Client: The target is bacterial large ribosomal subunit protein uL1: MKRGKKYLTSLRIFDVKKTYPLQEAISLAKQTQVAKFDATVECAFHLNLDLKKVDQNLRGALVLPHGTGKVLKVAVLAKGEQAKQAQEAQADYVGDQDLIDKIAKNWFDFDVLVATPEMMPQLSKLGRLLGPKGLMPNPKTGTVTNDVLQAVKEIKNGKIEYRLDKSGNIHTILGKVSFDEAKLLENLKTLYLQLMAVKPRTVKGTYIKSVTISTTMAPGIKIDPVTISQ

The starting minibinder is: MSRRRRRRIRRLAREFLRIFRDNDEDDFQREMSRVAADAEDDDIEWAFALVFLELTEDRYEEYADRFLRWMRRRRRRQRRRRRRRRRR

Consultant: Every structure and binding outcome here is computed, not measured.

Client: The first candidate is E45K, in binder helix 3, where the glutamate touches the target's P117 and E118.

Consultant: Predicted binding is weaker, so the starting design remains the template, our best so far. Lysine touches the same residues, and the contacts don't explain the drop.

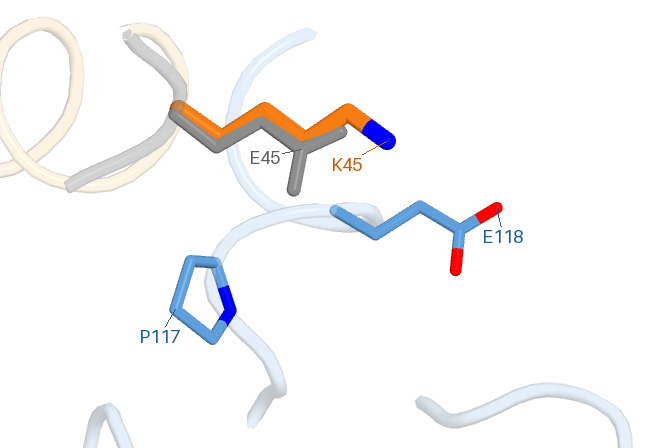
E45K beside the target's P117 and E118, with the old side chain gray, the new one orange and target residues blue. These views use one predicted model apiece and draw its polar contacts as dashes; the description keeps to bonds found in a majority of the models.

Client: What about L68Y, in helix 4? The leucine rests against the target's P121 and Q122.

Consultant: Predicted binding is far weaker, and no reliable complex emerges. Tyrosine may be too bulky to sit against this target helix.

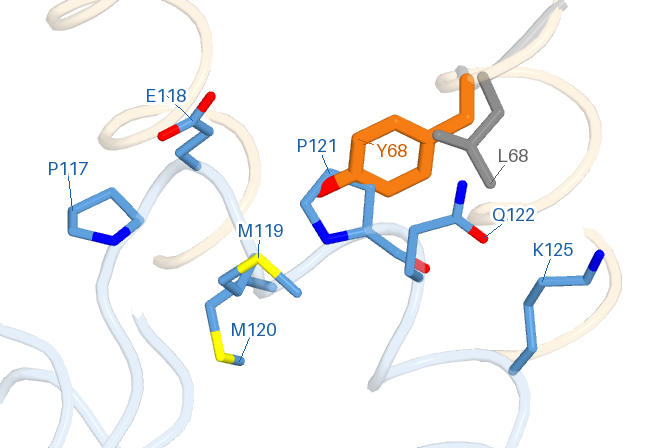
L68Y laid onto the template's pose, near the target's P121, Q122 and K125.

Client: And E45L, replacing that glutamate beside the target's P117 and E118?

Consultant: This gives stronger predicted binding and becomes the template. Leucine keeps those contacts and adds P121, so a nonpolar side chain probably suits the proline rings better than either charge. The binder's W46 also gains target P139.

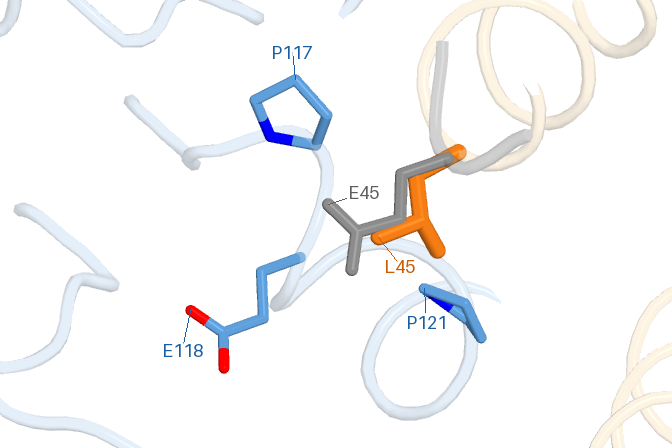
E45L with the target's P117, E118 and P121.

Client: What does E57N do? This helix 4 glutamate touches the target's G131.

Consultant: Predicted binding is essentially unchanged, and the template stays. Asparagine makes no lasting target contact, which suggests the glutamate contributes little.

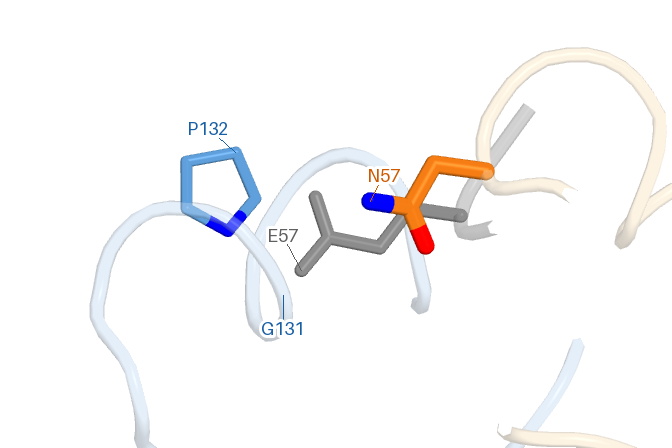
E57N near the target's G131 and P132.

Client: Next come D24P, L50F and E57F together. D24 is in a loop with no steady target contact, L50 touches the target's P139, and E57 its G131.

Consultant: Predicted binding is stronger, and all three enter the template. P24 stays off the interface, F50 keeps P139, and F57 covers G131 and P132. The binder's A49 also gains target M120. Aromatic rings plausibly fit the proline and glycine surfaces, but no single change can take the credit.

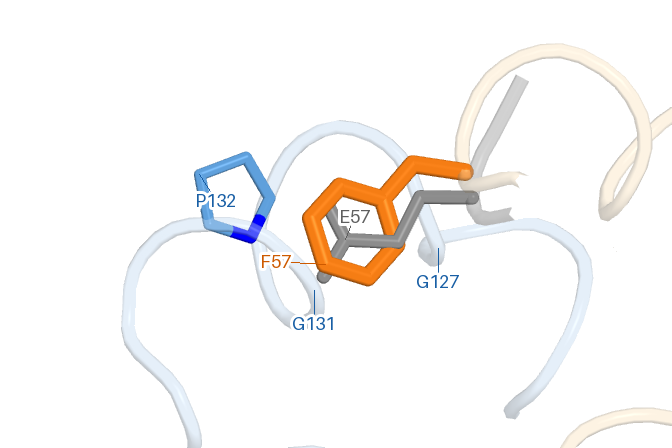
E57F with the target's G127, G131 and P132.

Client: How about Y60L? The helix 4 tyrosine lies against the target's G127 and M136.

Consultant: It weakens predicted binding. Leucine keeps G127 but loses M136, perhaps lacking the reach needed in this template.

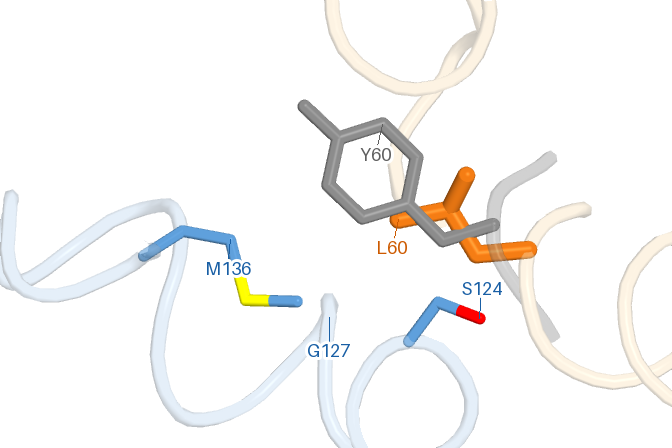
Y60L among the target's S124, G127 and M136.

Client: And Y60I, replacing the same tyrosine over the target's G127 and M136?

Consultant: Predicted binding is weaker here too, so tyrosine stays. Isoleucine loses both contacts and only grazes S124. Its compact, branched shape probably leaves the patch uncovered.

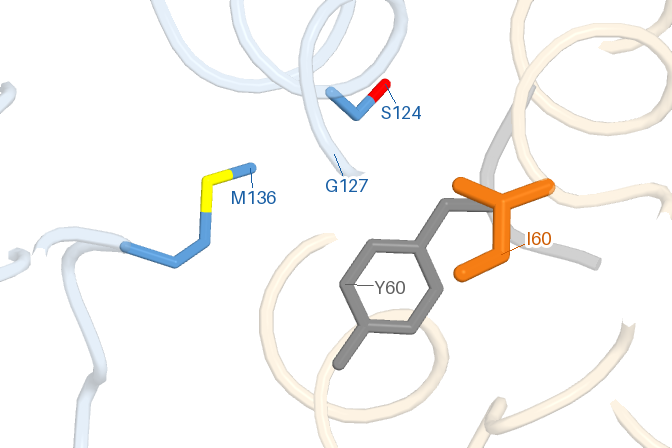
Y60I near the target's S124, G127 and M136.

Client: Take A49G, F52D and E54D, all in helix 3. A49 meets the target's M120, P139 and V144, F52 meets its S124 and M136, and E54 just brushes its V54.

Consultant: The trio is far weaker in predicted binding, with no dependable placement on the target. Glycine may loosen the helix, and aspartate at 52 would put a charge against methionine, though the effects can't be separated.

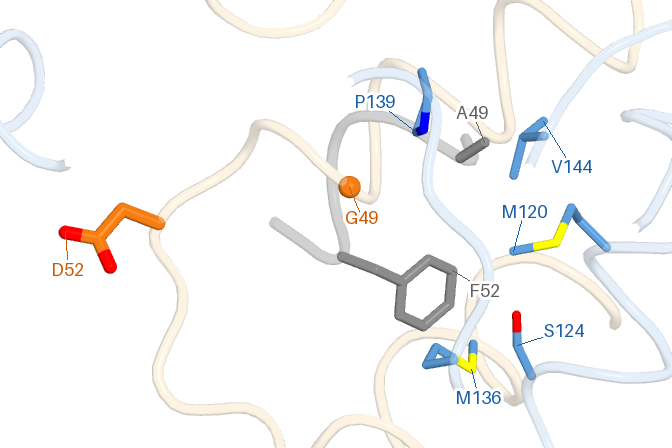
F52D and A49G laid onto the template's pose, with the target's M120, S124, M136, P139 and V144.

Client: What about A49F alone, where the alanine sits among the target's M120, P139 and V144?

Consultant: Predicted binding becomes far weaker, and the binder finds no convincing position. The space probably fits a methyl group but not a ring.

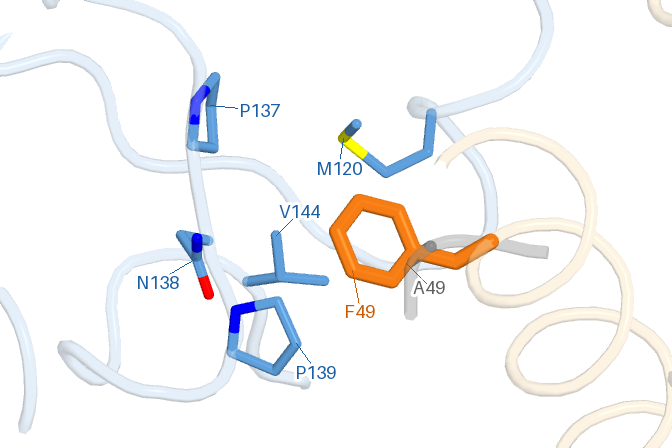
A49F with the target's M120, P139 and V144.

Client: Now A49Y, F50Y and E54W. A49 occupies that same spot, F50 touches the target's P139, and E54 skims its V54.

Consultant: Again predicted binding is far weaker, without a trustworthy complex. Crowding at 49 could be enough, given A49F, so this says little about the other two changes.

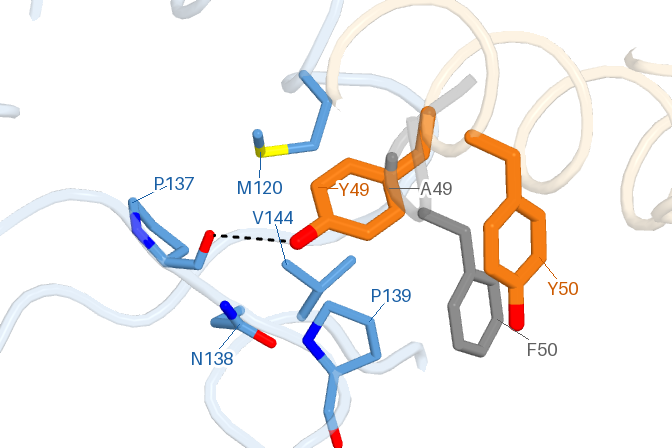
A49Y and F50Y near the target's M120, P139 and V144.

Client: What if L45E, F50L and F57E restore the starting residues? L45 touches the target's P117, E118 and P121, F50 its P139, and F57 its G131 and P132.

Consultant: Weaker predicted binding results, and the template stays. E45 loses P121, E57 retains only P132, and L50 still meets P139. Less nonpolar coverage is a likely cause, but since position 45 matters on its own, the roles of 50 and 57 remain unresolved.

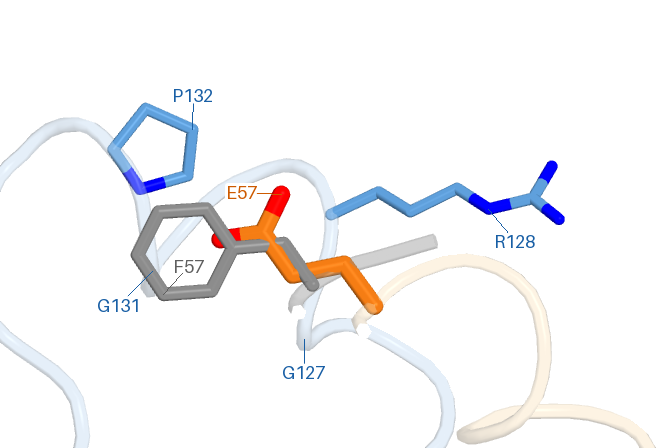
F57E with the target's G127, R128, G131 and P132.

Client: How does L53N fare? This helix 3 leucine contacts the target's R59, N138 and K140.

Consultant: Predicted binding holds about level, so leucine stays. Asparagine keeps only N138, while the binder's E54 gains a salt bridge to target K140, possibly compensating.

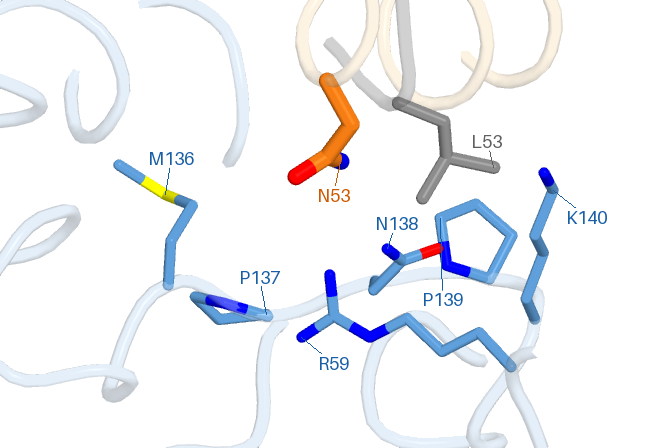
L53N near the target's R59, N138 and K140.

Client: And L53Q, for the same leucine beside the target's R59, N138 and K140?

Consultant: There is no real shift in predicted binding, or any change of template. Glutamine hydrogen-bonds to N138 and the backbone of P137, but the binder's F48 and A49 lose target M120. The gains and losses may cancel.

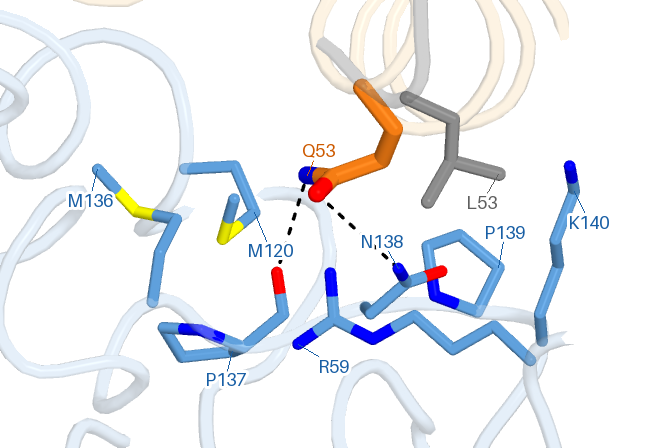
L53Q with the target's M120, P137, N138 and K140.

Client: Next is F50D, where the ring rests on the target's P139.

Consultant: That candidate has weaker predicted binding. Aspartate hardly reaches P139, and the binder's F48 loses target M120. A short, charged side chain probably covers proline poorly, whereas leucine and phenylalanine both make the contact.

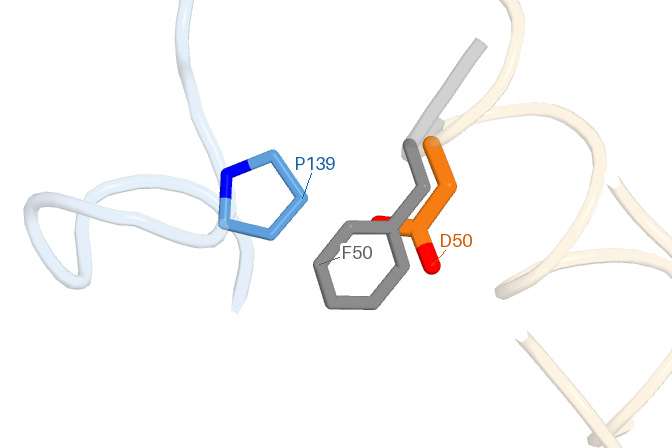
F50D beside the target's P139.

Client: What about F52I? The phenylalanine touches the target's S124 and M136.

Consultant: Predicted binding strengthens, making this the template. Isoleucine keeps S124 and gives up M136. Elsewhere, the binder's L53 gains target P139, and its E61 replaces L68 against target K125. A smaller nonpolar residue may let the helices settle better, though the contacts don't establish that.

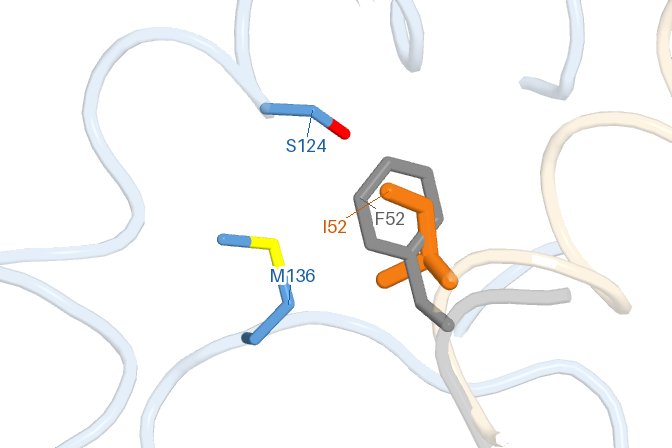
F52I with the target's S124 and M136.

Client: With I52 in place, what does L53N do? The leucine now touches the target's N138, P139 and K140.

Consultant: Predicted binding is much the same, and L53 remains. Asparagine touches N138 and hydrogen-bonds to the P137 backbone, while the binder's E54 again pairs with target K140. This loop seems to accept either polar or nonpolar partners.

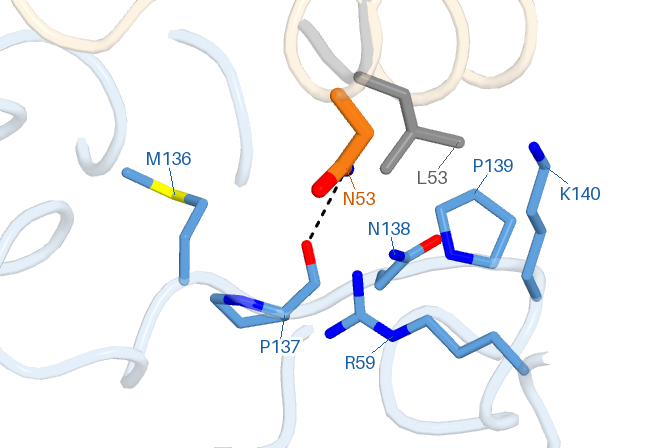
L53N near the target's P137, N138, P139 and K140.

Client: And Y60L on this template, with the tyrosine still against the target's G127 and M136?

Consultant: This time predicted binding is about unchanged, and the template stands. Leucine shifts to S124, while the binder's I52 picks up target M136 and its F57 picks up G127. Those neighbors may cover for the missing ring, so the cost of losing tyrosine appears to depend on residue 52.

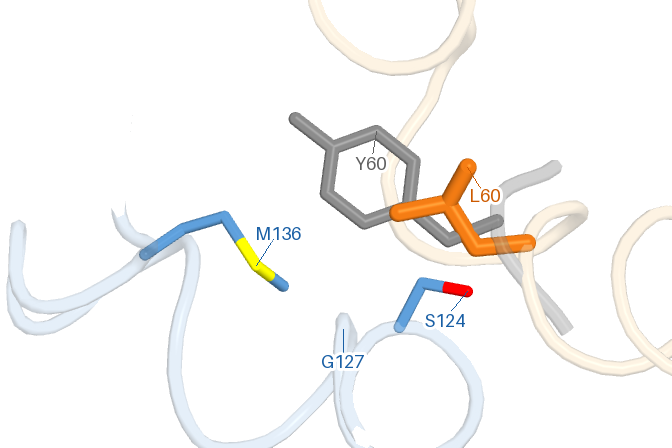
Y60L with the target's S124, G127 and M136.

Client: Which design is best overall?

Consultant: The one carrying D24P, E45L, L50F, F52I and E57F. Its modelled interface is confident, and its predicted binding is far stronger than the starting design's.

Its sequence is: MSRRRRRRIRRLAREFLRIFRDNPEDDFQREMSRVAADAEDDDILWAFAFVILELTFDRYEEYADRFLRWMRRRRRRQRRRRRRRRRR

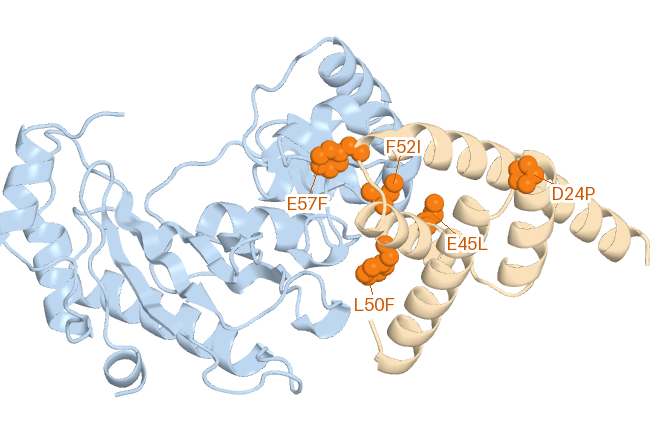
The final complex, with the target pale blue, the binder pale orange and side chains that differ from the start as orange spheres.

Client: So what does this target want from a binder?

Consultant: The predictions favor mostly nonpolar faces on helices 3 and 4, with side chains of carefully matched size. On helix 3, they favor leucine at 45 against the target's P117 and P121, small alanine at 49 by its P139 and V144, a nonpolar residue at 50 over P139, and isoleucine rather than phenylalanine at 52 by S124. Position 53 tolerates leucine, asparagine or glutamine.

On helix 4, the best design lays F57 over the target's G131 and P132, although that change is never tested alone. Tyrosine at 60 is the safer choice for G127 and M136, with leucine matching it only alongside I52. The binder's W46, F48, A64 and F67 also line the interface, and its D65 forms a salt bridge with target K125, but no candidate varies them.

The predictions argue against charge at 45, aspartate at 50 and, most strongly, aromatic bulk at 49 or tyrosine in place of leucine at 68.